Reading a minibinder's interface with a bacterial FMN-binding protein

The target is a bacterial FMN-binding protein related to pyridoxamine 5'-phosphate oxidase. The site is a surface of strands and adjoining loops, where greasy and aromatic side chains lie among polar and charged ones.

Target sequence: MAVIPEYLRDFLLAPRFAVLATIAPDGLPRQSVMWYDVLDQETILMNTAVGRAKLDDLRRDPRASLCIADGYRYVTVIGRVELIEDQERAQADIARLAVRYVGEEEARSWIPQFRAQRRVTLLLRIERVLAHGFAGA

Starting binder, 87 residues: QLTIDEIIRFFLELVLEDVDVDDDDEEEIDEVTNQAVNLYIVYVFQNGGPLFGFDDADDRDTQQMIRSFYRKMRKYLKEYIRRKKKQ

Co-folded model of the target and the binder:
Amino acid sequence: MAVIPEYLRDFLLAPRFAVLATIAPDGLPRQSVMWYDVLDQETILMNTAVGRAKLDDLRRDPRASLCIADGYRYVTVIGRVELIEDQERAQADIARLAVRYVGEEEARSWIPQFRAQRRVTLLLRIERVLAHGFAGA
Amino acid sequence: QLTIDEIIRFFLELVLEDVDVDDDDEEEIDEVTNQAVNLYIVYVFQNGGPLFGFDDADDRDTQQMIRSFYRKMRKYLKEYIRRKKKQ
């Protein structure tokens, strides 16, 4: 198990766009843009709906990476995804992610759409962290 | 505004600052290619990508576009490595 190094915390704590790569049936990566939140030093939280191809990928093979980038700086987090399918938890998590990224008022307008879906929380358990563009680590 | 070739070169060169890859190491070529594609996807979405595309891309056209770009990036990387070897 690896932890997020301290010098990367401020970068990752901002609500940046990130790319989740899962393993598709042909063995190639499937990339999806994701909202994320750093849950703790070893775990990044994401969320998706039932019926999405990335969820089928993760049910088959839990290996994944998450690339968070801003210009020439990037951090890639590599690990395995634990799935939480409890709807009370998963609905709360997507609502919190929405507030984090678009603010409370706009997030509220999206809640009916989320509630019409079955959601799944994705907990990326960190195994490696790679970073580029951060001076003198 | 960047052209496609400028975007490919920019992200490939950024990733290659950290690795030295041979044109016969298919796994590392795929890793470099994937990382460059990830950076491109972030760039596109930061500059006006669809709001709900964050939950993704059950838009099949978007996934096919990403796979097409992956293949272009991979081909460019192999040619780039080959050119460097001839110097």

The binder meets the site with three helices and a loop. Every structure and outcome here is computed, and none comes from an experiment. Each variant is made from, and compared with, the best design so far, called the reference.

Problem: In the binder's third helix, Tyr70 rests on target Pro29. What does Y70F do?

Solution: The variant ranks worse, with no reliable placement on the target. The missing hydroxyl may matter, though the contacts do not show why.

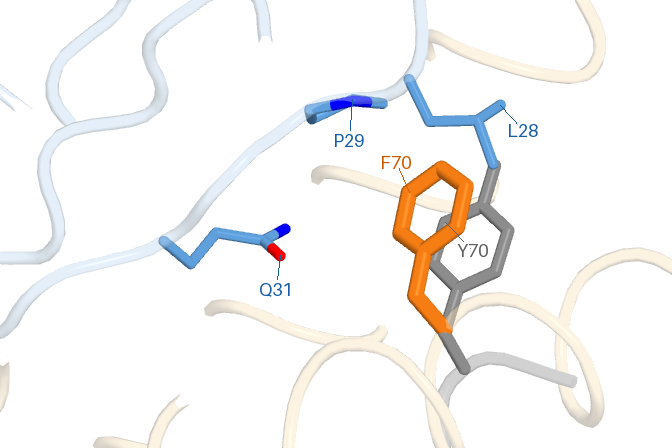
Y70F near target Leu28, Pro29 and Gln31, with the old side chain gray, the new one orange and target residues blue. Dashes in these pictures mark polar contacts in a single prediction; the text counts only contacts that most of the models share.

Problem: Binder Val15, in the first helix, grazes target Tyr74. Asn38, in the second, lies against target Val19 and Cys67 and hydrogen-bonds to Gln31. How do V15F and N38Y fare together?

Solution: The modelled interface deteriorates sharply, and the binding position becomes uncertain. Either ring could crowd the interface.

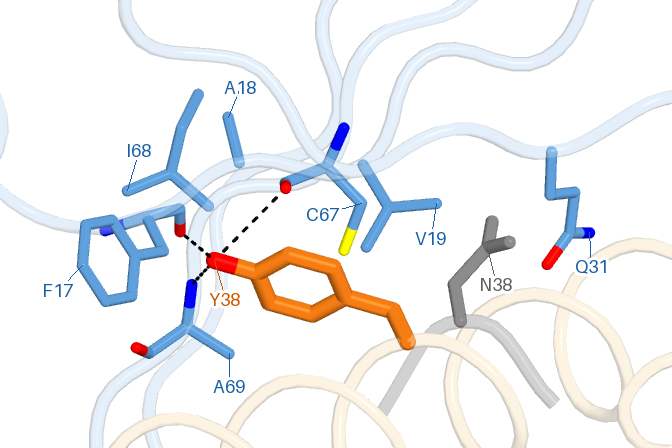
N38Y beside target Val19, Gln31 and Cys67.

Problem: In the third helix, binder Ile66 leans on target Gln31, while Arg67 makes a salt bridge to target Asp26, touches Leu28 and hydrogen-bonds to the Pro29 backbone. What follows from I66E with R67F?

Solution: Predicted affinity falls steeply, and no dependable pose emerges. Phenylalanine cannot supply arginine's polar bonds, though the glutamate may share the blame.

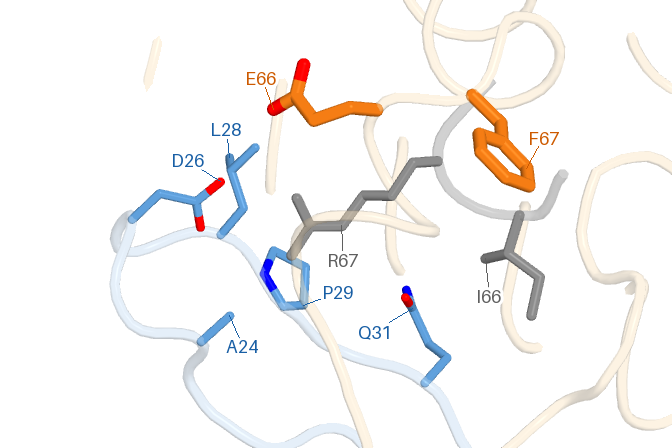
R67F and I66E, overlaid on the earlier pose, near target Asp26, Leu28, Pro29 and Gln31.

Problem: Binder Val42, in the second helix, touches target Ala69, and loop residue Ala57 has no lasting contact. What about V42I with A57S?

Solution: The modelled interface improves, and both swaps enter the reference. Ile42 reaches target Val19, Cys67, Ile68 and Ala69, and Ser57 hydrogen-bonds to the backbone of target Val33. Fuller greasy packing, the new bond or both could be responsible.

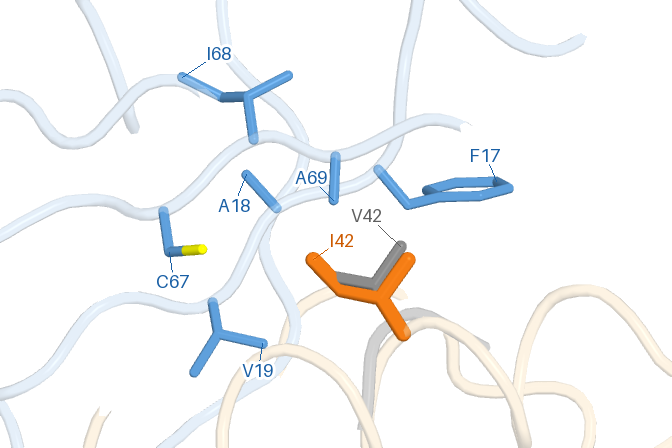
V42I among target Val19, Cys67, Ile68 and Ala69.

Problem: Binder loop residue Asp58 sits against target Ala53 and Lys54, hydrogen-bonding to their backbone. Arg67 still holds target Asp26, Leu28 and Pro29. How does D58E with R67V compare?

Solution: A weaker binder is expected. Glu58 keeps the backbone bonds and adds a salt bridge to target Lys54, but Val67 has no steady partner. Losing the arginine probably outweighs any gain.

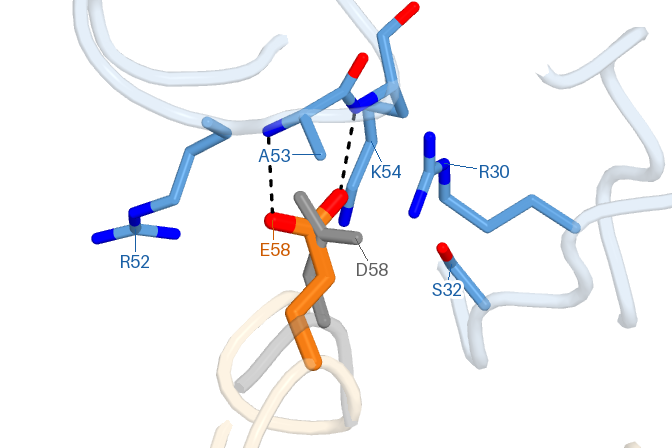
D58E near target Arg52, Ala53 and Lys54.

Problem: Binder Ile42 covers the patch around target Val19 and Cys67, and Phe54, in the loop, meets target Trp35. What happens with I42D and F54Y?

Solution: This variant ranks far worse and cannot be placed with confidence. Burying a charge on a greasy patch is the likely cost, although the tyrosine's effect is not separated.

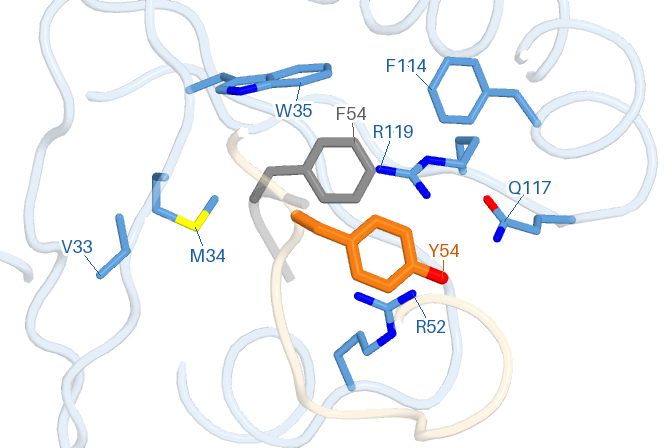
F54Y near target Met34, Trp35 and Phe114.

Problem: With binder Phe54 still against target Trp35, what does F54P do?

Solution: Predicted affinity rises, and the reference takes up the proline. It contacts target Trp35, Ile94, Trp110 and Phe114. Nearby, binder Asp58 gives up target Ala53 and forms salt bridges with Arg52 and Lys54. A compact, rigid ring may let the loop settle into this hydrophobic cluster.

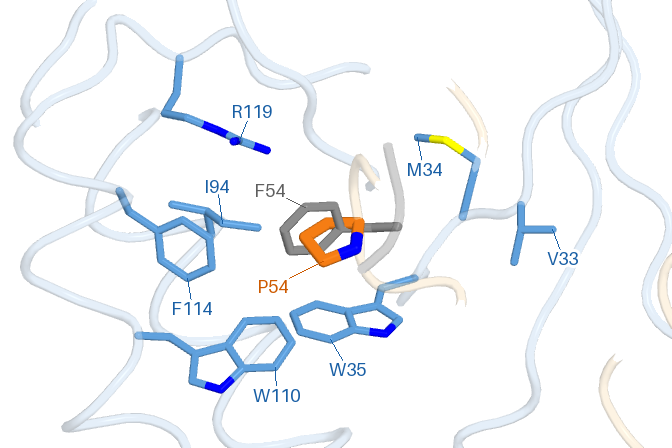
F54P with target Trp35, Ile94, Trp110 and Phe114.

Problem: Binder Gln63, in the third helix, hydrogen-bonds to the backbone of target Gln31. What is the effect of Q63A?

Solution: The swap is predicted to be very harmful. Ala63 makes no lasting contact, and the loop's contacts shift, with binder Asp58 losing its bridge to target Arg52. The glutamine's bond appears to hold this region in register.

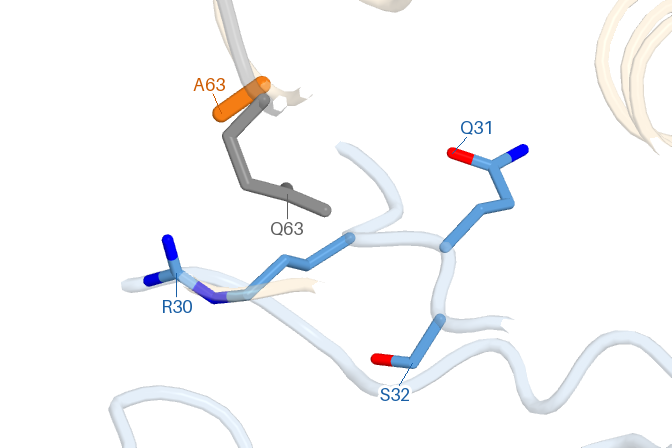
Q63A beside target Arg30, Gln31 and Ser32.

Problem: Binder Asn34, in the second helix, touches target Pro29 and bonds to Gln31 through both side chain and backbone. Where does N34G lead?

Solution: It ranks better and becomes the reference. Gly34 keeps only the backbone bond, and binder Ile66 eases off target Gln31. The contacts do not explain the gain, but removing the side chain may relieve crowding.

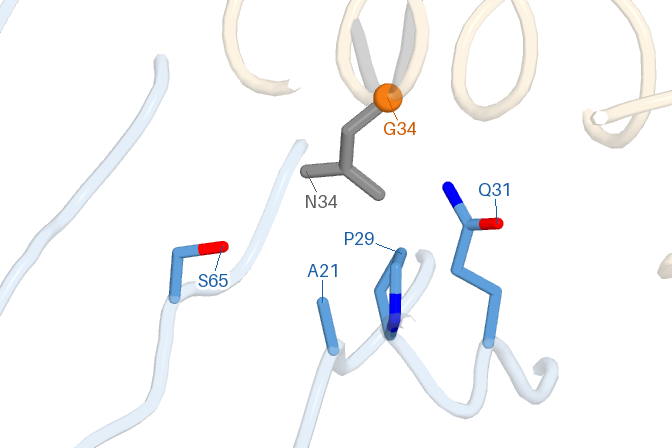
N34G near target Pro29 and Gln31.

Problem: Binder loop residue Asp55 forms salt bridges with target Arg52 and Arg119. What comes of D55Q?

Solution: The swap is predicted to be roughly neutral, and the reference keeps aspartate. Gln55 only brushes target Arg52, Trp110 and Gln113, while binder Pro54 trades target Ile94 and Phe114 for Met34. These bridges seem dispensable, perhaps because water competes for the charges.

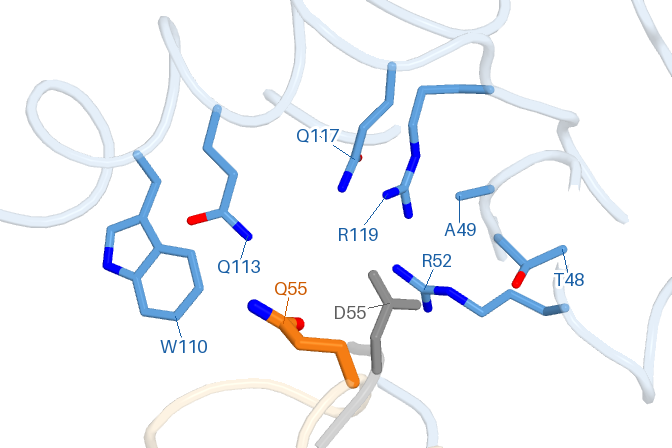
D55Q near target Arg52, Trp110, Gln113 and Arg119.

Problem: Binder Arg67 pairs with target Asp26 and touches Leu28, and Tyr70 covers target Leu28 and Pro29. How do R67Y and Y70I fare?

Solution: The modelled interface deteriorates badly. Tyr67 merely skims target Arg30, and Ile70 skims Gln31. Both give up their former partners, so either could account for the decline.

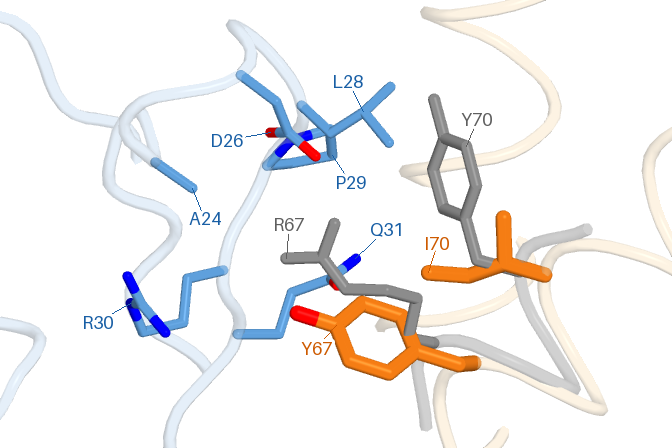
R67Y and Y70I near target Asp26, Leu28, Pro29, Arg30 and Gln31.

Problem: Binder Val15 grazes target Tyr74, and Asp58 bridges to target Arg52 and Lys54. What results from V15T with D58Y?

Solution: A much weaker binder is expected. Thr15 remains peripheral, whereas Tyr58 rests on target Ser32 without the salt bridges, and binder Ser57 loses its bond to target Val33. The disturbed loop is the likelier cause.

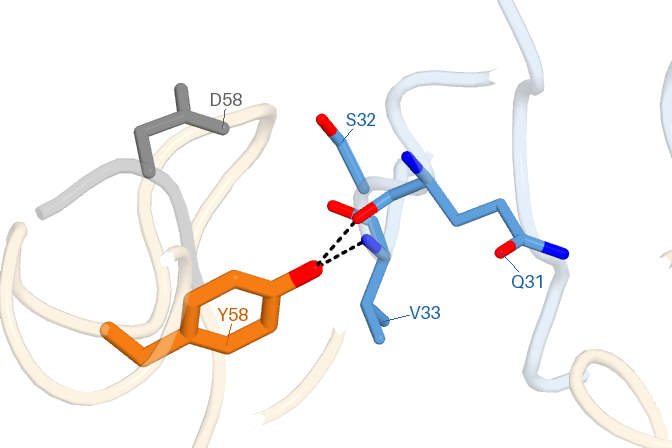
D58Y near target Gln31, Ser32 and Val33, with the old binder overlaid on the new pose.

Problem: Binder Tyr70 lies over target Leu28 and Pro29. What does Y70V do alone?

Solution: Predicted affinity drops sharply. Val70 scarcely reaches target Gln31, and binder Arg67 slips off target Leu28. Since phenylalanine also ranks worse, the position seems to need the whole tyrosine, ring and hydroxyl.

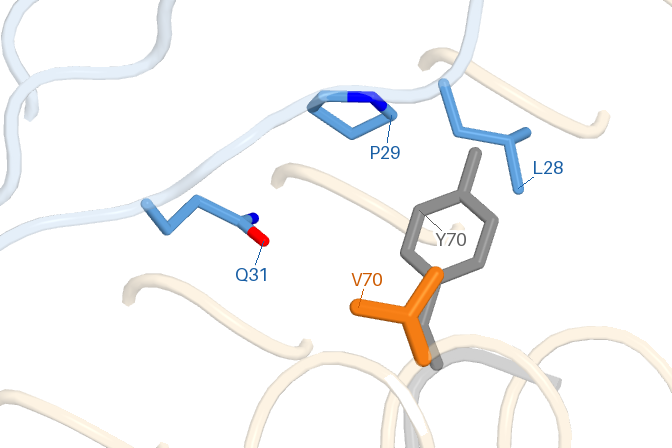
Y70V near target Leu28, Pro29 and Gln31.

Problem: In the first helix, binder Leu14 nestles against target Tyr72, Tyr74 and His132, while Ile66 now only brushes target Gln31. What about L14M with I66Q?

Solution: The pair ranks far worse. Both new residues keep the old partners, but binder Glu17 loses its hydrogen bond to target His132. So small a change in contacts leaves the large drop mostly unexplained.

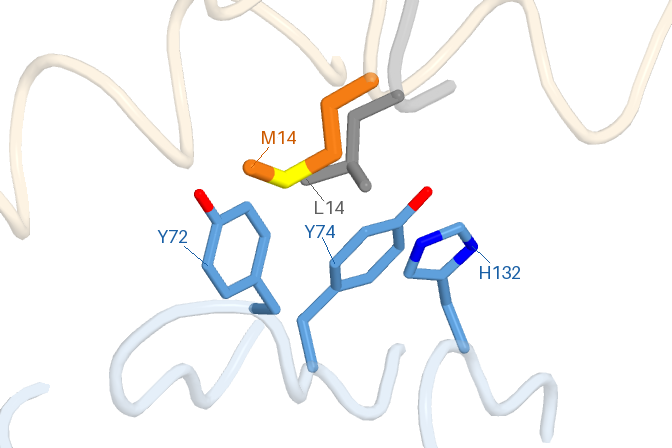
L14M against target Tyr72, Tyr74 and His132.

Problem: Binder Asp18, in the first helix, hydrogen-bonds to target His132, and Leu39, in the second, touches target Tyr74. How do D18M and L39K compare?

Solution: Together they are predicted to be very harmful. Met18 lies against target Tyr74 and His132 without the bond, and Lys39 still meets Tyr74. Binder Leu14 loses both those partners, and Glu17 its bond to His132, suggesting that one or both swaps displace the first helix.

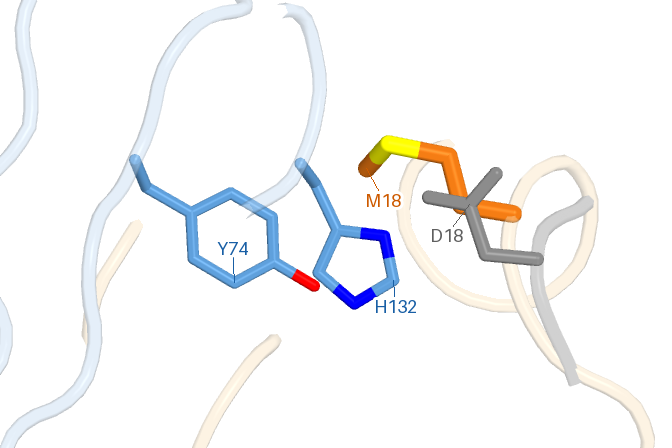
D18M beside target Tyr74 and His132, with the old binder overlaid on the new pose.

Problem: Binder Val37, in the second helix, touches target Gln31, and loop residue Pro50 has no steady partner. What do V37T and P50N bring?

Solution: The modelled interface improves, and both swaps are kept. Thr37 stays on target Gln31, binder Ile41 gains contact with it, and Asn50 remains free. Threonine may suit a polar neighbor, or asparagine may relax the loop.

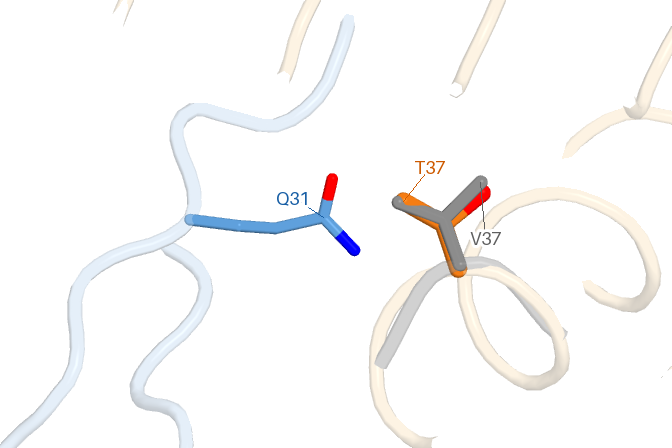
V37T beside target Gln31.

This variant is the overall best, carrying N34G, V37T, V42I, P50N, F54P and A57S. It ranks far better than the start, with a confidently predicted interface.

Final binder: QLTIDEIIRFFLELVLEDVDVDDDDEEEIDEVTGQATNLYIIYVFQNGGNLFGPDDSDDRDTQQMIRSFYRKMRKYLKEYIRRKKKQ

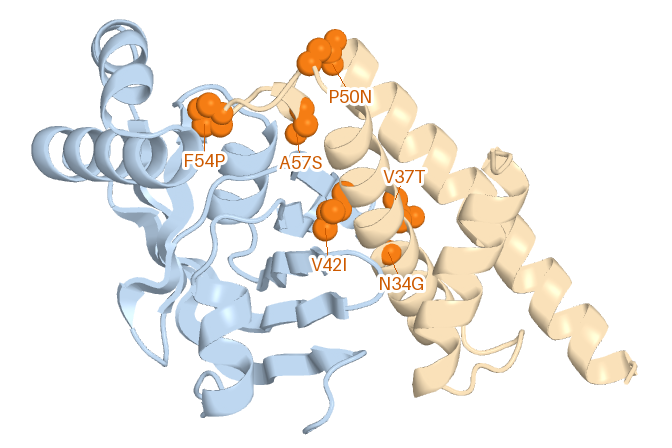
The final complex, with the target pale blue, the binder pale orange and side chains that differ from the start as orange spheres.

The predictions favor a greasy center, with binder Ile41, Ile42 and Phe45 covering the patch formed by target Phe17, Val19, Val33, Cys67 and Ala69, and a compact Pro54 among target Trp35, Ile94, Trp110 and Phe114. Around target Gln31, they favor glycine at binder position 34 and a hydrogen-bonding Gln63, alongside Thr37 and Asn38.

At the edges, the preferred binder has Arg67 facing target Asp26, Tyr70 over Leu28 and Pro29, Ser57 bonded to the Val33 backbone, and an acidic residue 58 near Arg52 and Lys54. Binder Leu14, Glu17 and Asp18 hold target His132, while the charge at position 55 looks optional.

The clearest things to avoid, by these predictions, are trimming binder Gln63 and replacing Tyr70. Paired swaps also caution, less firmly, against losing Arg67, putting a charge at 42, adding a ring at 38 or 58, or disturbing the contacts with target Tyr74 and His132.